Researcher: Which surface of the target, a Mycobacteriales Imm33-like domain-containing protein, does this nanobody cover?

The target sequence is: MWYQREVADSVGLAAELDFPRYDQYAMTCERFASADTVLMHRYAHEEDQSGWYIGYPGDDHDHDEAQLHHAYLYELAVAKPAIIGFLALPPDCSVLVGGGAPLVVRHREPLPVREGSLLATMFGDDQTP

The starting nanobody is: QVQLVESGGGLVQAGGSLRLSCAASGRTISYDPMAWFRQAPGKEREFVAAVLLKDITNYADSVKGRFTISRDNAKNTVFLQMNSLKPEDTAVYYCAAKPFTPLSRSESEYDYWGQGTQVTVSS

Folding the sequences together gives this model.
């Protein structure tokens, strides 16, 4: 929670935190576990769905059910701890995680990393991949 | 509020090369995934190539190794370098953009489209 708040604050979204429960589902793909870089996107959500898709960014995402499946958020977080800081970002956020400084996009606009913030400290001044 | 305009099409002999450009105007789309599709006469529009970021790309099997998609985020432009062109590459080529989600070959995922540019490869 503290970490997720500091990450959200780094991109100006601390007032819009949307904490998921550990037992909510996310959608993922078969290549999630092997991917060095994952793309996260949060859809509108309710009840037992977190709204998150977390998976490999470079495949045809027009997946049928055989290529997509549900997983508990805690399972994905254990497998790739780097996603944890971003899980409280609000709907219509996307994050590219892995392979360098994360890129956060909301409403199709990149969000700048605030100077002196946690993300700026962790990744320096690299604001684009 | 985004307009996509393709350019660089034309007539070329088989084995030749062309470079297509897609310039975006309106809001910045440097982080939108971008794709090229093509449609030959009497056929369905088909996926050619997509780019999410500089290093995250996807290509149709029929163009892999011959075509290269790239983007220049500073110029809000995406390119398609087409080498070793064949008569079957003859088509209208369309540029398209989608929300920042994983790359997709499905045209239904793309909500901004250019008007297309004609590429004709003569034997």
């Amino acid at each position: 929670m503290w970490y997720q708040r500091e990450v959200a604050d780094s991109v100006g979204l601390a007032a819009e935190l949307d904490f998921p429960r550990y037992d909510q589902y996310a959608m993922t793909c078969e290549r999630f576990a092997s991917a060095d870089t994952v793309l996260m996107h949060r859809y509108a959500h309710e009840e037992d769905q977190s709204g998150w898709y977390i998976g490999y960014p470079g495949d045809d995402h027009d997946h049928d059910e055989a290529q997509l499946h549900h997983a508990y958020l805690y399972e994905l977080a254990v497998a790739k701890p780097a996603i944890i800081g971003f899980l409280a970002l609000p709907p219509d956020c996307s994050v590219l995680v892995g392979g360098g400084a994360p890129l956060v996009v909301r409403h199709r606009e990149p969000l700048p990393v605030r100077e002196g913030s946690l993300l700026a400290t962790m990744f320096g001044d690299d604001q684009t991949p | 509020q985004v307009q996509l305009v393709e350019s660089g099409g034309g007539l070329v002999q088989a084995g030749g090369s062309l470079r297509l450009s897609c310039a975006a105007s309106g809001r910045t789309i440097s982080y939108d995934p971008m794709a090229w599709f093509r449609q030959a006469p009497g056929k369905e529009r088909e996926f050619v190539a997509a780019v999410l970021l500089k290093d995250i790309t996807n290509y149709a099997d029929s163009v892999k190794g011959r075509f290269t998609i790239s983007r220049d985020n500073a110029k809000n432009t995406v390119f398609l370098q087409m080498n070793s062109l064949k008569p079957e590459d003859t088509a209208v080529y369309y540029c398209a953009a989608k929300p920042f989600t994983p790359l997709s070959r499905s045209e239904s995922e793309y909500d901004y489209w250019g008007q297309g540019t004609q590429v004709t490869v003569s034997s």

Modeller: It covers a largely hydrophobic patch of strands, including the target's L39, L96 and V105, flanked by a loop from P57 to D60 and another bearing R108. Numbering is sequential along each chain, with no antibody scheme. All structures and binding effects here are predictions, not experimental findings.

Researcher: The first step combines L52I in CDR2 and P102M in CDR3. Both old residues touch the target's P57, and P102 also meets L39 and Y53. Is the pair a predicted upgrade?

Modeller: No, a downgrade, so the start remains the incumbent, the best design so far. I52 keeps the P57 contact, while M102 leaves it and reaches the target's Y43 and H61. Losing proline's rigidity may hurt, but neither substitution is isolated.

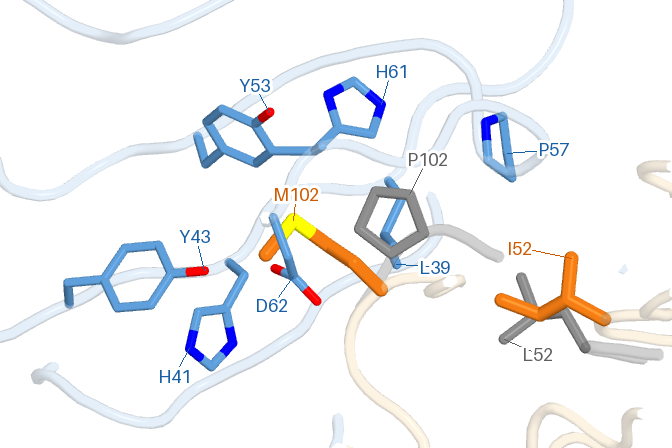
P102M and L52I near the target's Y43, Y53 and P57, with old side chains gray, new ones orange and target residues blue. Throughout, dashed lines are the polar contacts of just the one model drawn; the discussion ignores those that don't recur across predictions.

Researcher: The binder's L103 rests on the target's G58 and hydrogen-bonds to P57, backbone to backbone. Is L103I predicted to bind more tightly?

Modeller: No, about as tightly, so it is not kept. Isoleucine preserves these contacts, plausibly because a backbone bond depends little on the side chain.

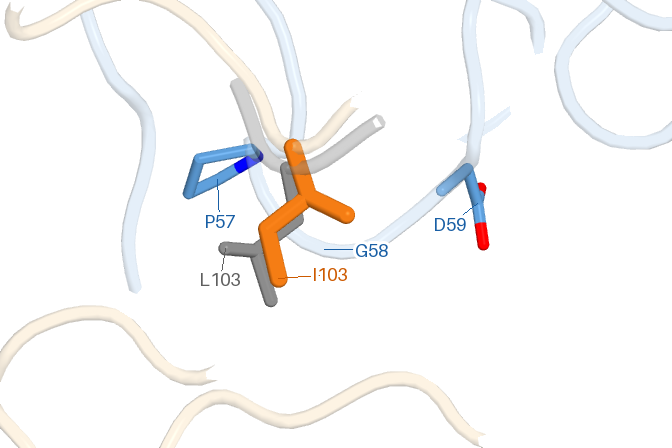
L103I beside the target's P57, G58 and D59.

Researcher: The binder's P99 lies against the target's R108. Does P99S diminish predicted binding?

Modeller: Yes, it does. Serine only grazes R108. The proline ring probably supplies both a contact surface and a brace for CDR3.

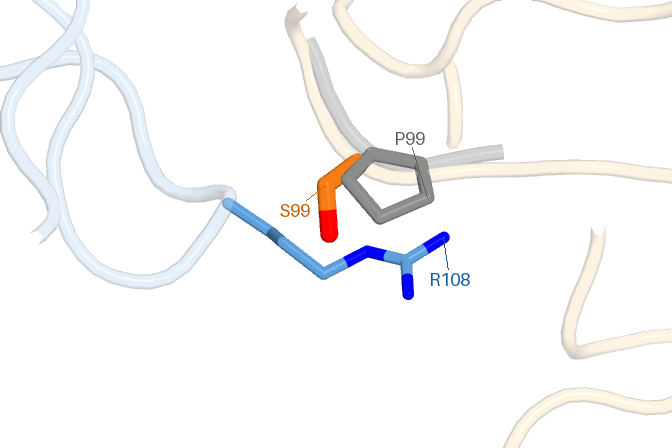
P99S beside the target's R108.

Researcher: D32 in CDR1 forms a salt bridge with that arginine. Is D32E an upgrade in the model?

Modeller: No, a sideways move, and D32 stays. Glutamate keeps the bridge, though the binder's K98 loses its backbone hydrogen bond to R108. Charge seems to matter more than length here.

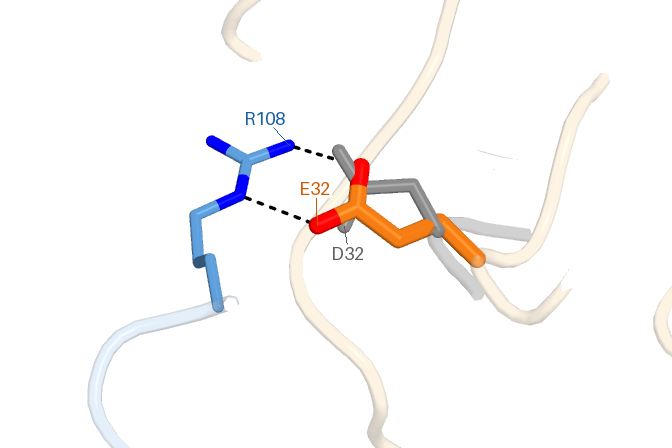
D32E beside the target's R108.

Researcher: The binder's F100 sits on the target's L39, S94, L96, L103 and V105, with its backbone bonded to S94. Is F100L expected to bind more tightly?

Modeller: Yes, and it becomes the incumbent. Leucine keeps all of that except the contact with the target's L103. Elsewhere, the binder's R27 gains a salt bridge to E109, and K98 loses its bond to R108. A smaller hydrophobic side chain may settle more easily onto these strands.

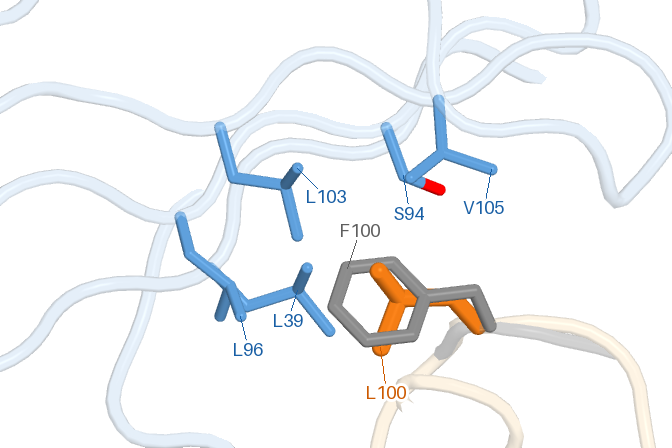
F100L among the target's L39, S94, L96, L103 and V105.

Researcher: The binder's K98 now only brushes the target's R108. Is predicted binding diminished by K98A?

Modeller: Yes, diminished, even though A98 restores the backbone bond to R108. The contacts don't explain the loss; perhaps lysine supports the shape of CDR3.

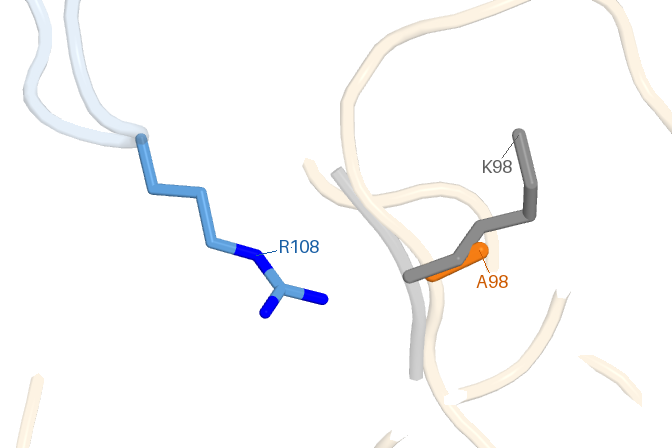
K98A beside the target's R108.

Researcher: P33 in CDR1 has no lasting contact with the target. Is P33I a computed upgrade?

Modeller: Yes, an upgrade, and it is carried forward. I33 has no lasting contact either, but the binder's P102 gains the target's H41 and Y43, and the binder's L103 gains D59 while losing its backbone bond to P57. The R27 bridge to E109 also goes. The benefit is probably indirect, through a reseating of CDR3.

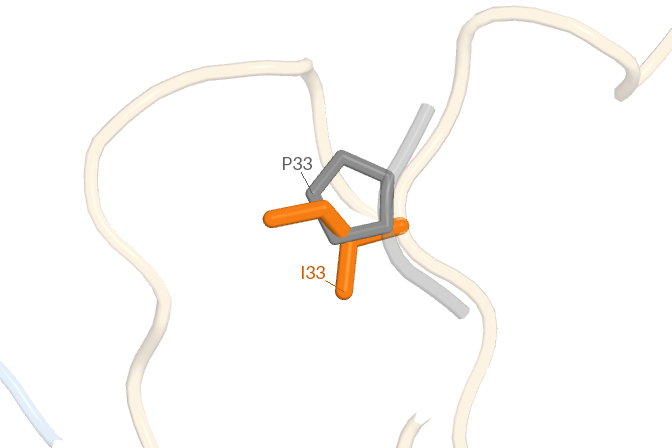
P33I, with no target residue close enough to draw.

Researcher: The next step pairs L52D with T101S. The binder's L52 leans on the target's P57, and T101 on H41. Does the model have this variant binding more tightly?

Modeller: No, far less tightly. S101 still meets H41, but D52 hardly reaches P57, and the binder's K54 and N58 lose hydrogen bonds to the target's backbone. A charge beside a nonpolar ring may be costly, though this pair cannot apportion the blame.

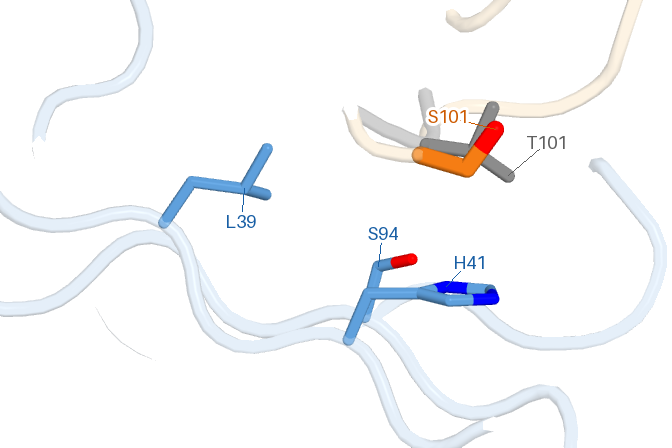
T101S near the target's L39, H41 and S94.

Researcher: Take T101S alone, replacing the threonine that touches the target's H41. Is predicted binding diminished?

Modeller: Yes, diminished. Serine keeps the contact, so threonine's methyl group may improve the fit or steady the loop. The pair lost more, which suggests L52D added harm of its own.

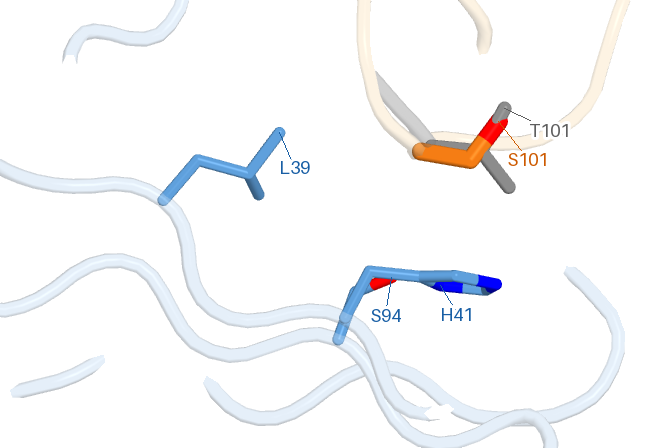
T101S beside the target's H41, with L39 and S94 nearby.

Researcher: And L52Y, replacing the leucine against the target's P57: is that a predicted upgrade?

Modeller: No, a large downgrade. Tyrosine touches P57 and hydrogen-bonds to its backbone, but the binder's L100 loses the target's L39, and K54 and R105 lose bonds to G98 and D60. The bulky ring may push the binder out of its seat.

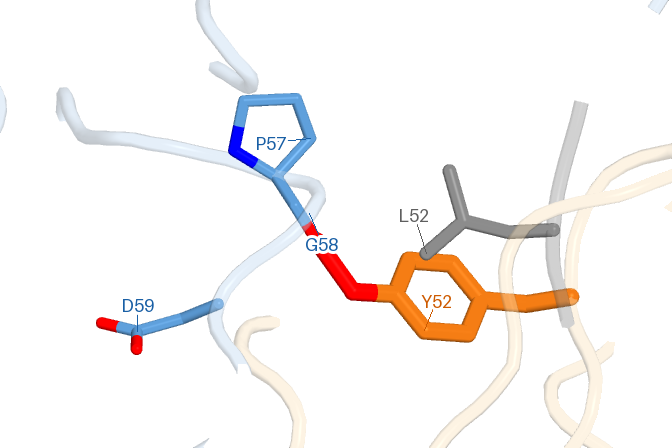
L52Y beside the target's P57, G58 and D59.

Researcher: S30 in CDR1 makes no persistent target contact. Is S30G expected to bind more tightly?

Modeller: No, about as tightly, and the incumbent stands. Glycine also stays clear of the target, so there is presumably little to gain or lose.

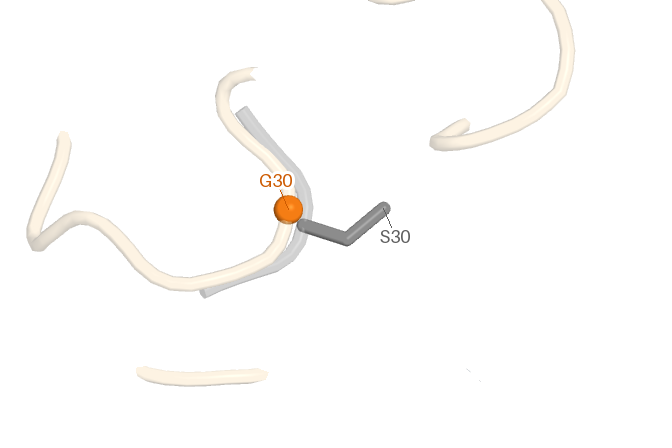
S30G, with no target residue near enough to show.

Researcher: The binder's R105 lies against the target's D60 and bonds to it through its own backbone. Does R105P diminish modelled binding?

Modeller: Yes, it does. Proline loses D60 and only skims the target's H61, while the binder's L103 and S104 lose hydrogen bonds to H61 and D62. Proline lacks a backbone NH and restricts the chain, which probably unsettles this stretch.

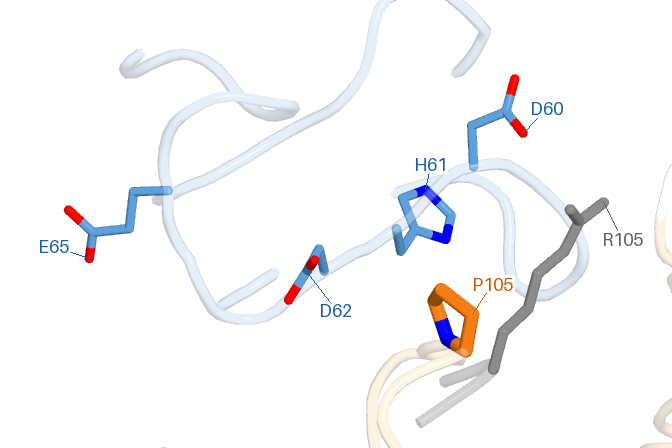
R105P near the target's D60, H61 and D62.

Researcher: The binder's L103 now touches the target's G58 and D59, with a backbone bond to H61. Is L103Y an upgrade by prediction?

Modeller: No, a sideways move, so leucine stays. Tyrosine keeps G58 and the H61 bond and trades D59 for D60, while other contacts come and go. As with isoleucine, side-chain shape seems secondary here.

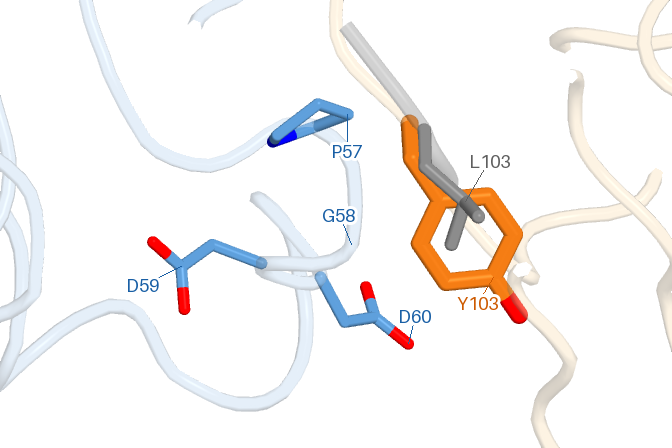
L103Y along the target's loop from P57 to D60.

Researcher: Now S30G comes with L53P in CDR2. S30 has no stable contact, and L53 touches the target's L96. Is the pair predicted to bind more tightly?

Modeller: Yes, more tightly, and both substitutions join the incumbent. P53 keeps L96 and adds the target's L103 and terminal P129, which G30 just brushes. The binder's K54 switches its hydrogen bond from the backbone of G98 to that of T128. Since S30G alone changed little, proline is the likelier cause, perhaps shaping CDR2 to meet the target's tail, though it may need the glycine.

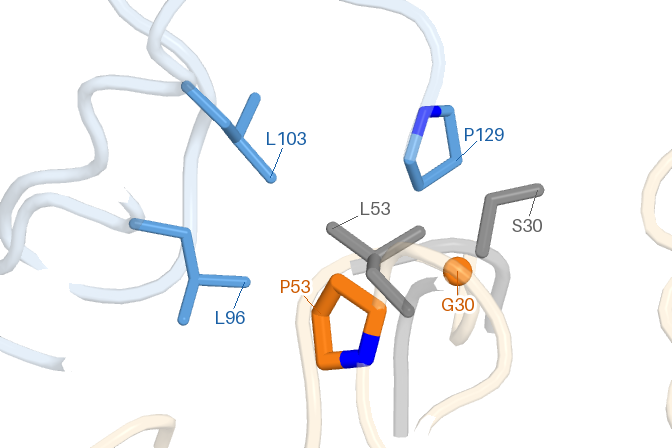
L53P and S30G with the target's L96, L103 and P129.

Researcher: Next are L52A and A97Q. The binder's L52 touches the target's P57, and A97 is only just in reach of R108. Is predicted binding diminished?

Modeller: Yes, diminished. A52 loses P57. Q97 hydrogen-bonds to R108, but the binder's D32 loses its salt bridge there and Y112 its contact. Glutamine may displace better partners, or alanine may leave a gap; the pair cannot separate these.

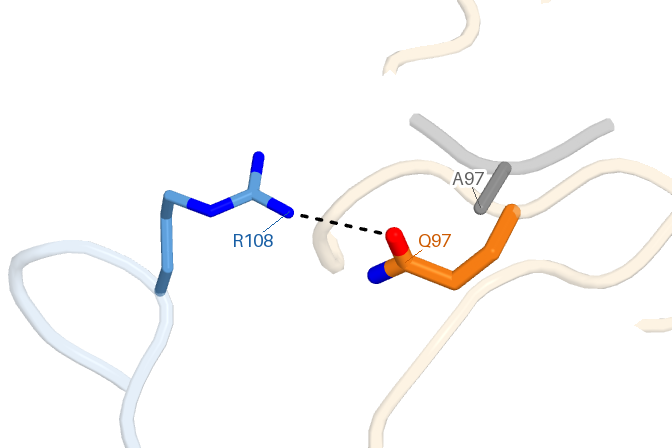
A97Q beside the target's R108.

Researcher: The binder's L100 rests on the target's L39, S94 and L96, with a backbone bond to S94. Is L100K a modelled upgrade?

Modeller: No, a large downgrade, and the binder shifts position. Lysine leaves L39 and S94, lies along the target's V95, L96, L103 and V105, and bonds to the backbone of that L103. Burying a charge on a patch that accepts leucine and phenylalanine is probably too costly.

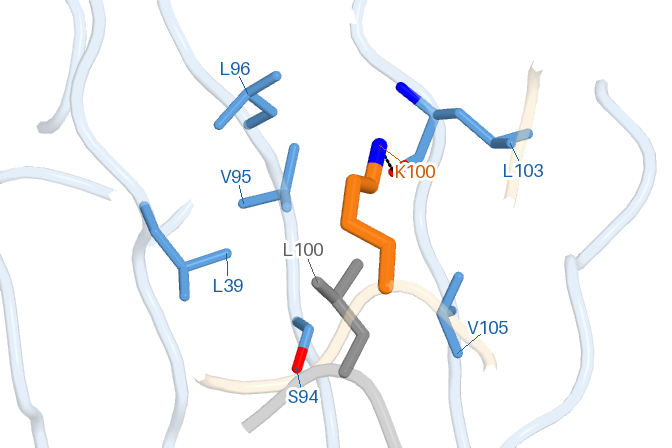
L100K among the target's L39, S94, V95, L96, L103 and V105.

Researcher: Y31 in CDR1 touches the target's L103, V105, P110 and P129, and bonds to the backbone of Q127. Is Y31G expected to bind more tightly?

Modeller: No, about as tightly, so Y31 stays. Glycine merely grazes the target's V105, R108 and P110. The binder's K54 moves from T128 to L96 and the backbone of A101, which might compensate, but the contacts don't really explain why losing the ring costs so little.

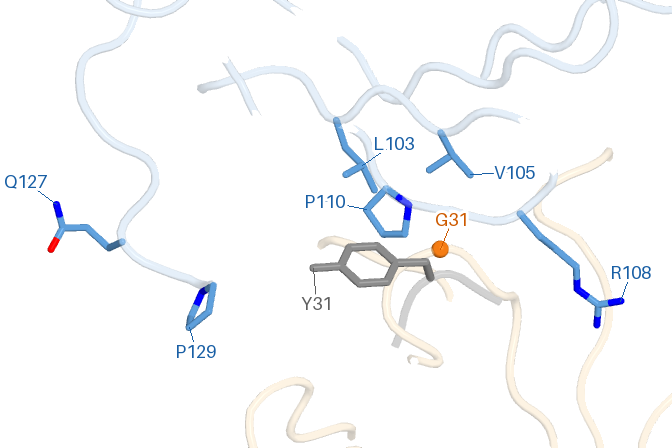
Y31G near the target's L103, V105, P110, Q127 and P129.

Researcher: The binder's K54 bonds to the backbone of the target's T128 and lies against P129. Is predicted binding diminished by K54L?

Modeller: Yes, diminished. Leucine turns to the target's L96, while the binder's Y31 loses its Q127 bond and P53 loses P129. Leucine's side chain cannot hydrogen-bond, which probably helps release the tail.

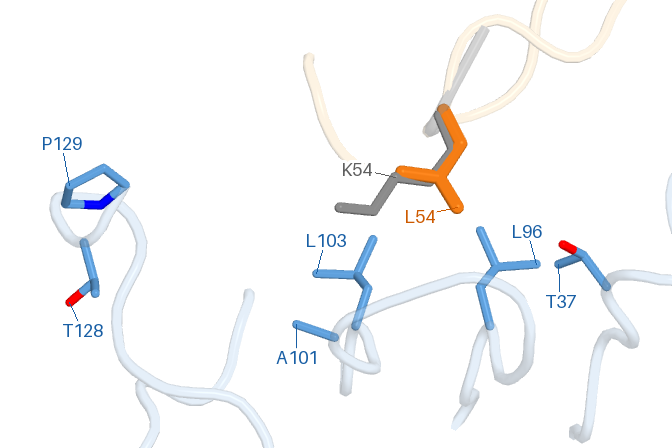
K54L near the target's L96, T128 and P129.

Researcher: Which design comes out best overall?

Modeller: The one carrying S30G, P33I, L53P and F100L. It is predicted to bind far better than the start, with a confidently modelled interface.

Its sequence is: QVQLVESGGGLVQAGGSLRLSCAASGRTIGYDIMAWFRQAPGKEREFVAAVLPKDITNYADSVKGRFTISRDNAKNTVFLQMNSLKPEDTAVYYCAAKPLTPLSRSESEYDYWGQGTQVTVSS

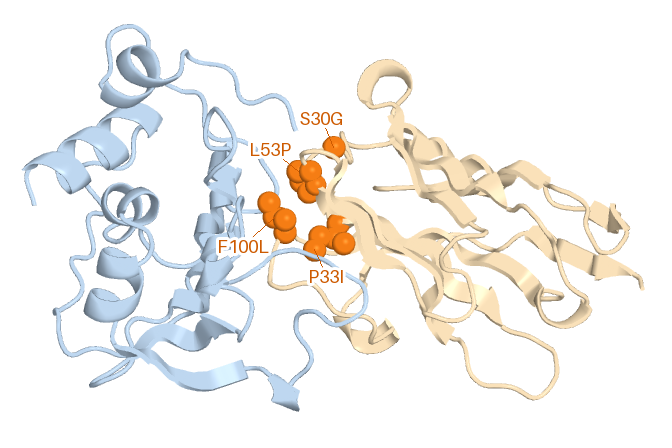
The final complex, with the target pale blue, the binder pale orange and side chains that differ from the start as orange spheres.

Researcher: What does this target want from a binder?

Modeller: The predictions favor compact, uncharged side chains on the strands: binder L100 on the target's L39 and L96, T101 on H41, and P53 on L96 and L103, with P102 retained against H41, Y43 and Y53. Around the edges, they favor a medium hydrophobic residue such as L52 against the target's P57, and a hydrogen-bond donor such as K54 for its tail. The target's R108 is served by the binder's P99 and Y112 and the acidic D32 and D111. With little or no direct contact, binder I33 and K98 also matter, while positions 30, 31 and 103 tolerate the substitutions tried.

They argue against lysine at binder position 100, bulk and probably negative charge at 52, serine at 99 or 101, and proline at 105. A new hydrogen bond is no assurance of better predicted binding when established contacts are lost with it.